Side chains for binding a Core-binding domain protein

A lone cysteine sits on a helix at this binding site, in a surface otherwise rich in arginine and glutamine. The target is a Core-binding (CB) domain-containing protein from Arthrobacter, possibly just one domain of it, and the design is a 63-residue minibinder that meets it with two helices.

Target: MDKFTVEEILRTFFTLSAEGKQTATAARYARVLAQLRLYLETDGWIYLTPDRAVLLDLERSFNPEHAFARIFDAEDLLYTLHGFLDPRWLLPGLQDRRTQVSLTSRLVQWLCSRALVDPSWHGGQVREVLAAAQIMRRNRGGAA

Starting binder: NKEELTKILIKAFDKFFKKYNKLDDEDDEEEEDELLDKLVRFFAKFQSNDDDPEEFEEFLKSV

Co-folded model of the target and the binder:
Amino acid sequence: MDKFTVEEILRTFFTLSAEGKQTATAARYARVLAQLRLYLETDGWIYLTPDRAVLLDLERSFNPEHAFARIFDAEDLLYTLHGFLDPRWLLPGLQDRRTQVSLTSRLVQWLCSRALVDPSWHGGQVREVLAAAQIMRRNRGGAA
Amino acid sequence: NKEELTKILIKAFDKFFKKYNKLDDEDDEEEEDELLDKLVRFFAKFQSNDDDPEEFEEFLKSV
């Protein structure tokens, strides 16, 4: 068992994060997860290498449902996560948006804490996601 | 010692994640902001090629 798929990662992380939370908080987490799934399946390819983008296209020709999440792993997820915080992907509600930023930074921390990505080897990308989250939190209520 | 520093980094992310996950992002906004700032500073210092693992271990105890 070498690597978990993005699908397994998202399911595990969001289940863990929602444990013990109030119903309204868990519902917000579910909305963030839905947005993240949409982002990955729409724009997740942008930061892939050409060979991985070809693999994604091939998989979509057989089964398009959640293709990115089903075939890629933690490293692919890490390298696309900063784009999830691009203004065009921010959720419209202020609280949803704040939760989106928080969960994105938590996801990166969790990936590193479980050694699903090596934080020293991928340190630049880890820093890029955390810095994006920091910027978004400083810009409270600002869209774009 | 790269391997030792990597283990410290993984431990740091585990500690920060556990603290983060206990916060309510509706009610604990200021605490979350402070944790994120601390994590970013910790990681930036780590990436500046500081070779003293004990210094990082002591900093981590303050988290």
């Amino acid at each position: 068992m070498d690597k978990f798929t993005v699908e397994e990662i998202l399911r595990t992380f969001f289940t863990l994060s929602a444990e013990g939370k109030q119903t309204a908080t868990a519902a917000r987490y579910a909305r963030v997860l839905a947005q993240l799934r949409l982002y990955l399946e729409t724009d997740g390819w942008i930061y892939l290498t050409p060979d991985r983008a070809v693999l994604l296209d091939l998989e979509r020709s057989f089964n398009p449902e959640h293709a990115f999440a089903r075939i890629f792993d933690a490293e692919d997820l890490l390298y696309t996560l900063h784009g999830f915080l691009d203004p065009r992907w921010l959720l419209p509600g202020l609280q949803d948006r704040r939760t989106q930023v928080s969960l994105t930074s938590r996801l990166v921390q969790w990936l590193c804490s479980r050694a699903l990505v090596d934080p020293s080897w991928h340190g630049g990308q880890v820093r890029e996601v955390l810095a994006a989250a920091q910027i978004m939190r400083r810009n409270r209520g600002g869209a774009a | 010692n790269k391997e030792e520093l990597t283990k410290i980094l993984i431990k740091a992310f585990d500690k920060f994640f556990k603290k983060y996950n206990k916060l309510d992002d509706e009610d604990d906004e200021e605490e979350e902001d402070e944790l994120l700032d601390k994590l970013v500073r910790f990681f930036a210092k780590f990436q500046s090629n500081d070779d003293d693992p004990e210094e990082f271990e002591e900093f981590l105890k303050s988290v």

All structures here are computed, and so is every judgment of whether a change strengthens, weakens or preserves binding; nothing is measured. Each step changes the binder and is compared with the best design so far, initially the starting one.

Does L9F/D33N make the binder–target association less stable?

Prediction: Yes, it becomes less stable. In the first helix, F9 lies against target P119 and S120 just as leucine does. In the second, N33 trades salt bridges with target R137 and R140 for a hydrogen bond and packing with R137. Losing charge beside these arginines is a plausible cost, though the two changes are not separated.

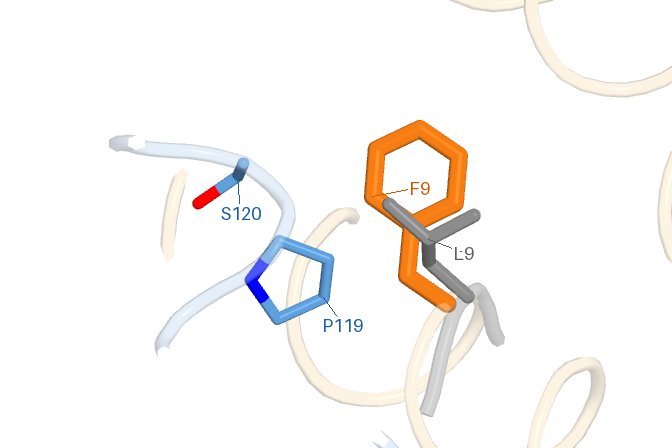
L9F beside target P119 and S120, with the old side chain gray, the new one orange and target residues blue. Here and below, any dashes link polar atoms that lie close in one sampled model; some don't hold up in repeat predictions, and the text doesn't count them.

Would passing over L9F/F13E/D25Y/E29A mean missing a better binder?

Prediction: No, binding declines sharply. The variant has no reliable modelled placement, so only the old contacts offer clues. Binder F13 covers a largely nonpolar target patch including C112, P119 and V126, probably a poor home for glutamate. D25Y and E29A also remove acids that pair with target R28, R98 and R140.

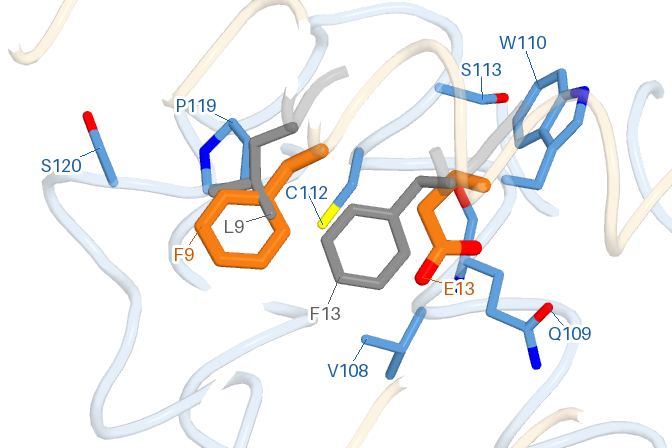
F13E and L9F, with the variant laid onto the earlier design's pose, near target Q109, C112, S113 and P119.

Does T6Y/N21W/E26Y/V40S undermine what the best design so far does well?

Prediction: Yes, badly. Y6 and W21 find packing on target D118 and on L16 and S17, respectively, but position 21 loses its backbone hydrogen bond to target K21. In the loop, Y26 gives up the salt bridge to target R28, while S40 in the second helix keeps a link to target Q134 but leaves L130. The added rings apparently fail to compensate.

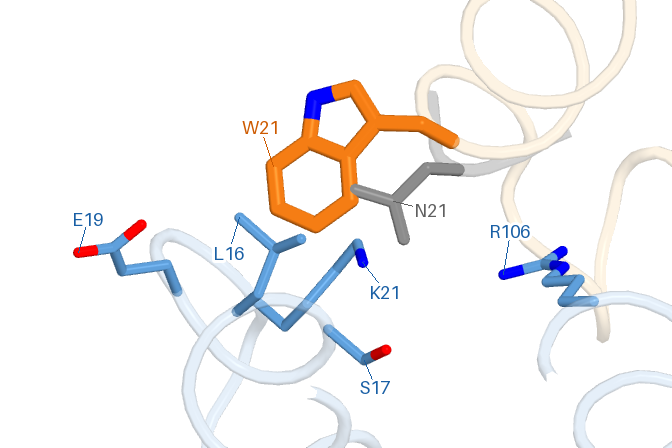
N21W near target L16, S17, K21 and R106.

Is the association less stable with F13T/Q47D?

Prediction: Yes, stability falls. T13 still touches target C112 and hydrogen-bonds to the S113 backbone, but no longer reaches Q109, P119 or V126. D47 exchanges a hydrogen bond to the target G123 backbone for a salt bridge with R127. The shrunken nonpolar contact at 13 is a likely culprit.

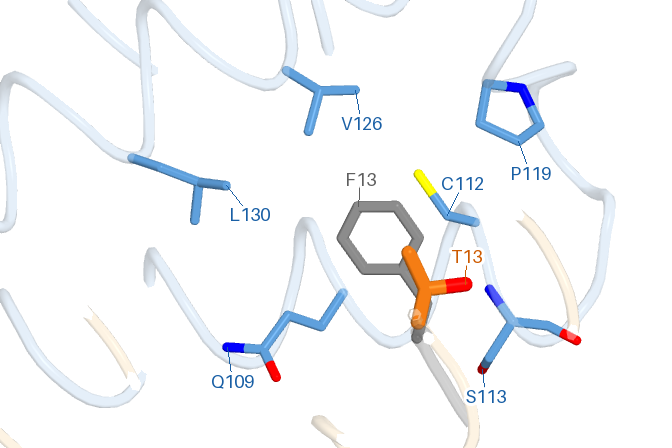
F13T among target Q109, C112, S113, P119 and V126.

Would leaving out D24N mean missing a better binder?

Prediction: No, it binds about the same. Neither side chain at this first-helix position holds a lasting contact with the target, so the charge seems dispensable in this design. Neighboring binder D25 simply switches its salt bridge from target R28 to R106.

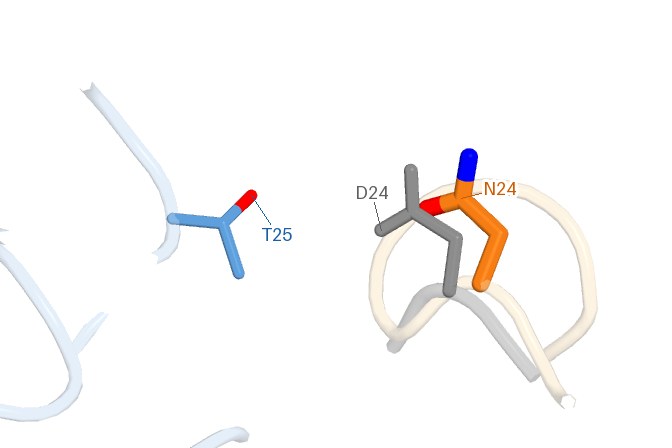
D24N near target T25.

Does F17S/N21A/E29N/D52T undercut the best design so far?

Prediction: No, it keeps pace. S17 abandons the ring's packing on target F13, L16, R106, Q109 and W110, and A21 only grazes target K21. N29 loses its salt bridges, although binder D28 picks up target R98, and position 52 stays off the interface. The contacts do not fully explain why so much loss is tolerated.

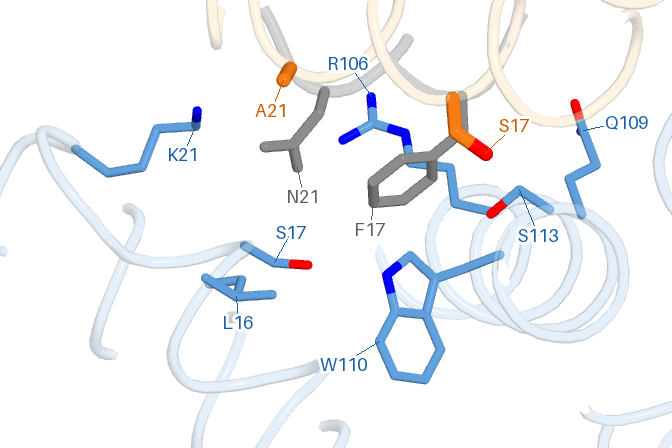
F17S and N21A near target L16, K21, R106, Q109 and W110.

Does E26N destabilize the association?

Prediction: No, stability is about the same. This loop residue still rests on target R28 and Q95, and now hydrogen-bonds to T99. Its salt bridge to R28 passes to binder D24, which suggests that neighboring acids can cover for one another.

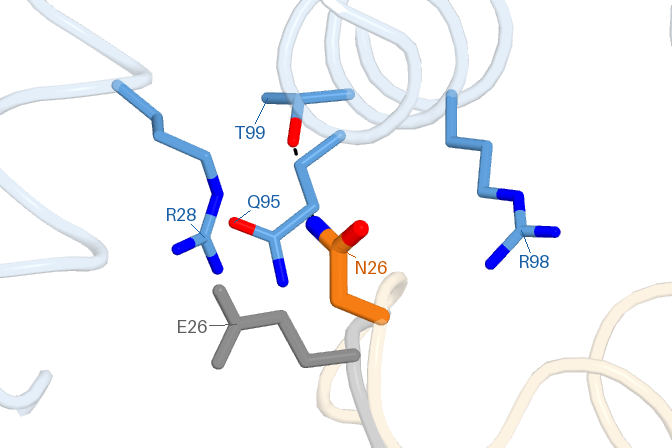
E26N near target R28, Q95 and T99.

Would skipping F16Y/N21Y mean missing a better binder?

Prediction: No, binding declines steeply. Position 16 merely brushes target Q109 with either ring. Y21 keeps the backbone hydrogen bond to target K21 and adds packing on L16, but binder F17 loses Q109 and binder F13 loses V126. As with tryptophan, bulk at 21 may disturb how the first helix sits.

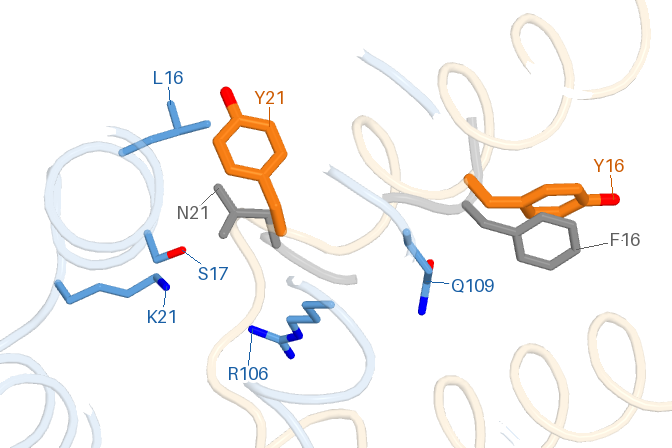
N21Y and F16Y near target L16, K21, R106 and Q109.

Does F17I/Y20D/D25Y/A44N undermine the best design so far?

Prediction: Yes, severely. I17 retains only part of the ring's packing, and D20 replaces packing on target R106 and Q109 with a salt bridge to R106. Y25 loses the aspartate's hold on target R28 and T99, while position 44 still only skims R127. The blame cannot be assigned to any one change.

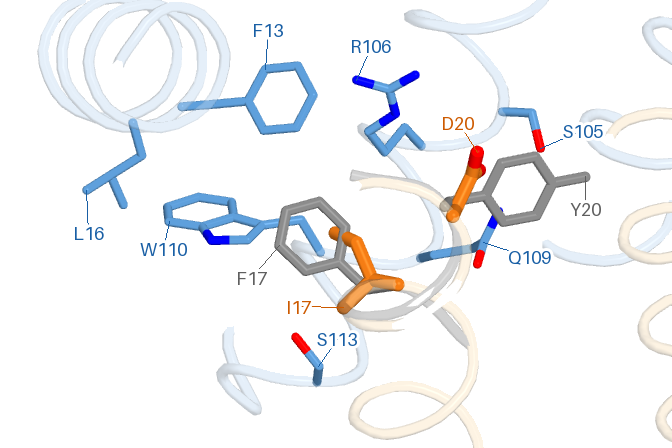
F17I and Y20D near target L16, R106, Q109 and W110.

Does Y20Q make the association less stable?

Prediction: No, it becomes more stable. Midway through the first helix's contact strip, tyrosine packs on target R106 and Q109. Glutamine keeps the R106 packing and hydrogen-bonds to Q109, so a flexible amide seems to suit this polar spot. Binder D25 also shifts from target R28 and T99 to Y29 and R106. Y20Q is carried forward.

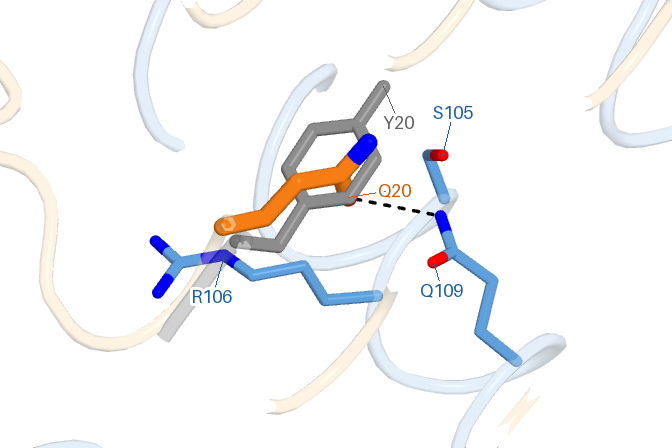
Y20Q beside target S105, R106 and Q109.

Would setting aside F13Q/D25V/E26D/L36F mean missing a better binder?

Prediction: No, binding drops sharply. Q13 fails to reach target P119 and V126, and V25 gives up target Y29 and R106 for packing on R98. D26 keeps the salt bridge to target R28, and F36 extends the second helix's packing to L130. Binder Q20 loses its hydrogen bond to Q109, so the damage is probably spread along the first helix.

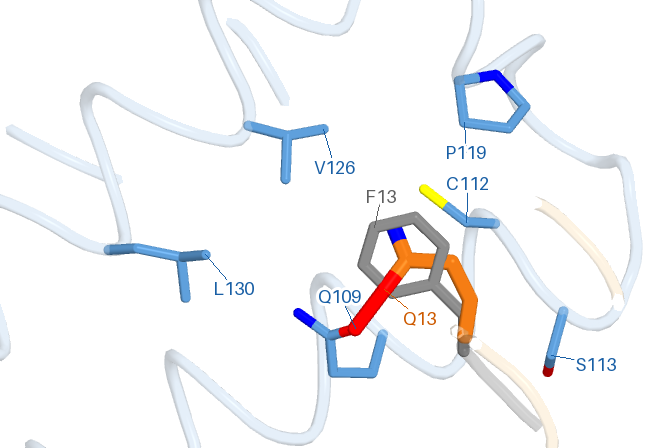
F13Q among target Q109, C112, S113, P119 and V126.

Does L9I/F13L/D25N/E32D erode what the best design so far does well?

Prediction: Yes, greatly. I9 stays on target P119, but L13 touches only C112, hinting that nonpolar character alone cannot replace the ring. N25 loses target Y29 and R106. The shorter D32 keeps its hydrogen bond to target S102 but pairs with R98 instead of R137.

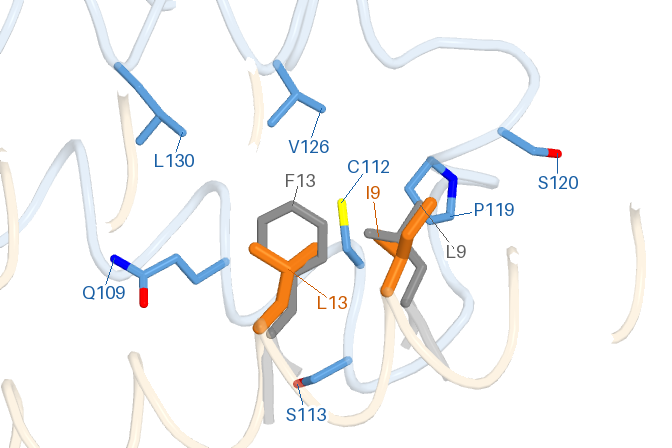
F13L and L9I near target C112, P119 and V126.

Is the association less stable with D14E/F17N/N21A/E29D?

Prediction: No, stability is about the same. N17 replaces broad ring packing with hydrogen bonds to target R106, while A21 loses its own hydrogen bond to R106 but keeps the backbone link to target K21. E14 drifts from target S113, and D29 stays paired with the target's arginines. The exchanges appear to balance.

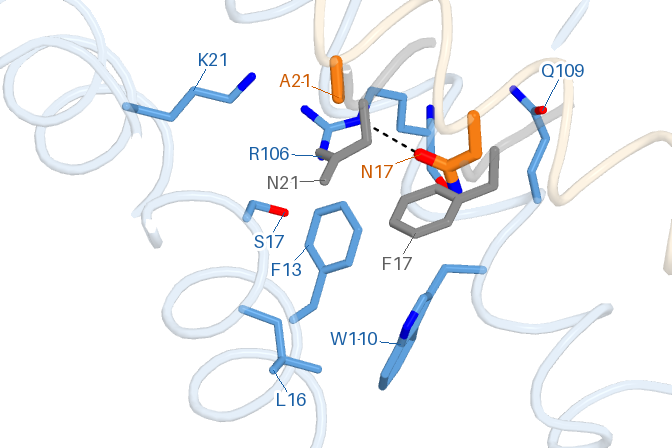
F17N and N21A near target K21, R106, Q109 and W110.

Would dropping A44D/Q47M mean missing a better binder?

Prediction: No, it binds about the same. Toward the end of the second helix, D44 gains a salt bridge with target R127, while M47 gives up glutamine's hydrogen bond to that arginine. One polar contact may simply be replacing another.

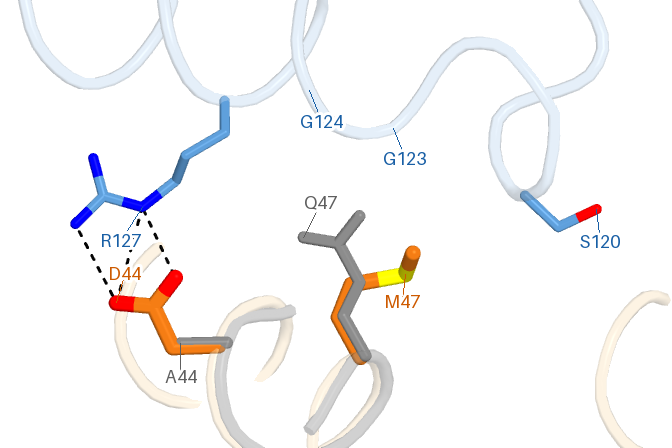
Q47M and A44D near target S120, G123 and R127.

Does F17A/D24N undermine the best design so far?

Prediction: Yes, heavily. A17 loses the ring's packing on target F13, L16, R106 and W110, and binder N21 lets go of target K21. Position 24 still has no lasting partner. Since D24N alone was neutral on the starting design, suspicion falls on removing the ring in this setting, with asparagine still at 21.

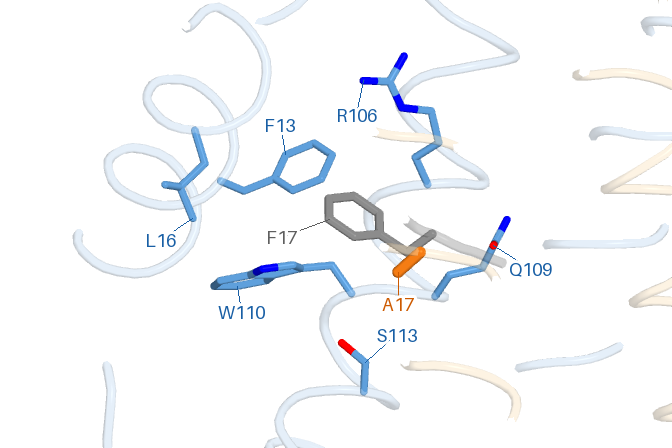
F17A near target F13, L16, R106 and W110.

Does F17A/N21A/D37S/Q47M make the association less stable?

Prediction: No, it becomes more stable. A17 and A21 both settle against target R106, and A21 keeps the backbone hydrogen bond to target K21. Binder Q20 gains a hydrogen bond to target S105, and binder D24 one to Y29. S37 gives up target Q134 and R138, while M47 keeps G123 but loses the hydrogen bond to R127. Two small residues may let the first helix fit more closely, though no change is isolated. All four are carried forward.

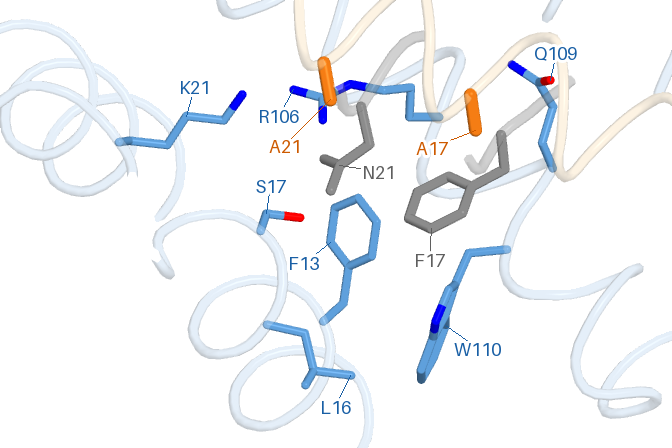
F17A and N21A near target K21, R106 and Q109.

Would leaving out F46Y/V63L mean missing a better binder?

Prediction: Yes, keep it; it binds better. F46 in the second helix has no persistent target contact, whereas Y46 packs on target P119 and hydrogen-bonds to the S120 backbone, as its added hydroxyl would allow. The terminal residue 63 stays clear of the target, so tyrosine is the likelier contributor. Both changes are carried forward.

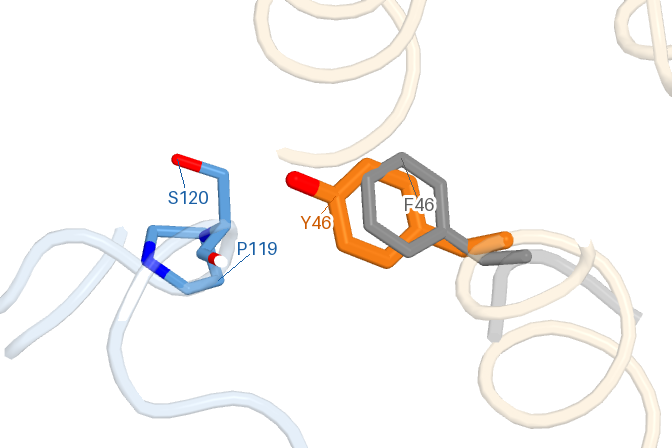
F46Y beside target P119 and S120.

Does K2Q/E26R/E32R/L39K undermine what the best design so far does well?

Prediction: Yes, badly. R32 loses salt bridges with target R98 and R137 and puts a positive charge close to R98. R26 loses its backbone hydrogen bond to that arginine. K39 leaves the nonpolar target L130 and hydrogen-bonds to S105, while Q2 stays on target S120. Charge repulsion probably contributes.

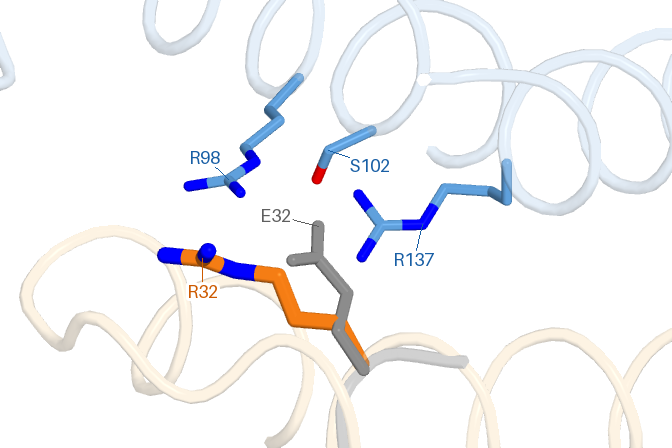
E32R near target R98, S102 and R137.

The best design overall carries F17A/Y20Q/N21A/D37S/F46Y/Q47M/V63L. It has a confidently modelled interface and is predicted to bind far better than the starting design.

Final binder: NKEELTKILIKAFDKFAKKQAKLDDEDDEEEEDELLSKLVRFFAKYMSNDDDPEEFEEFLKSL

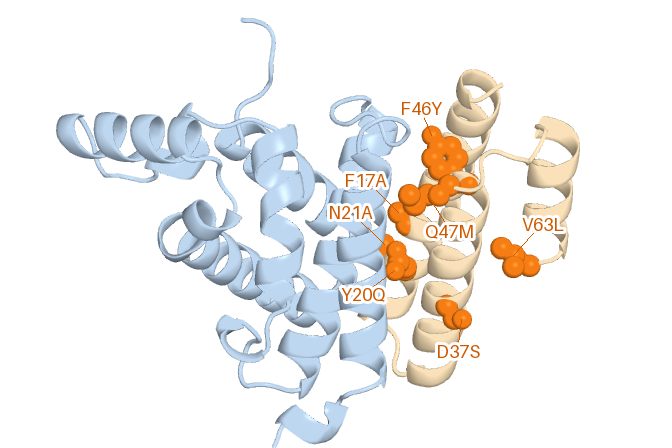
The final complex, with the target pale blue, the binder pale orange and side chains that differ from the start as orange spheres.

The predictions favor a nonpolar core, with binder F13 against target Q109 and C112, and binder L36, L39, V40 and F43 along the stretch from target G123 to R137. Every variant replacing F13 fares worse, though always with other changes. At the core's edge, tyrosine at binder 46 suits the target's P119–S120 loop.

Around target R106 and Q109, the predictions favor glutamine at binder 20, the only gain traced to a single change, and alanine at both 17 and 21. Removing the ring at 17 is tolerated only in variants that also carry A21.

The arginine-rich flank appears to want acids: binder E32 and D33 facing target R98, R137 and R140, with D25 retained nearby. Binder positions 26 and 29 can accept a neutral amide. The predictions argue against large rings at 21, smaller side chains at 13, and positive charge facing the target's arginines.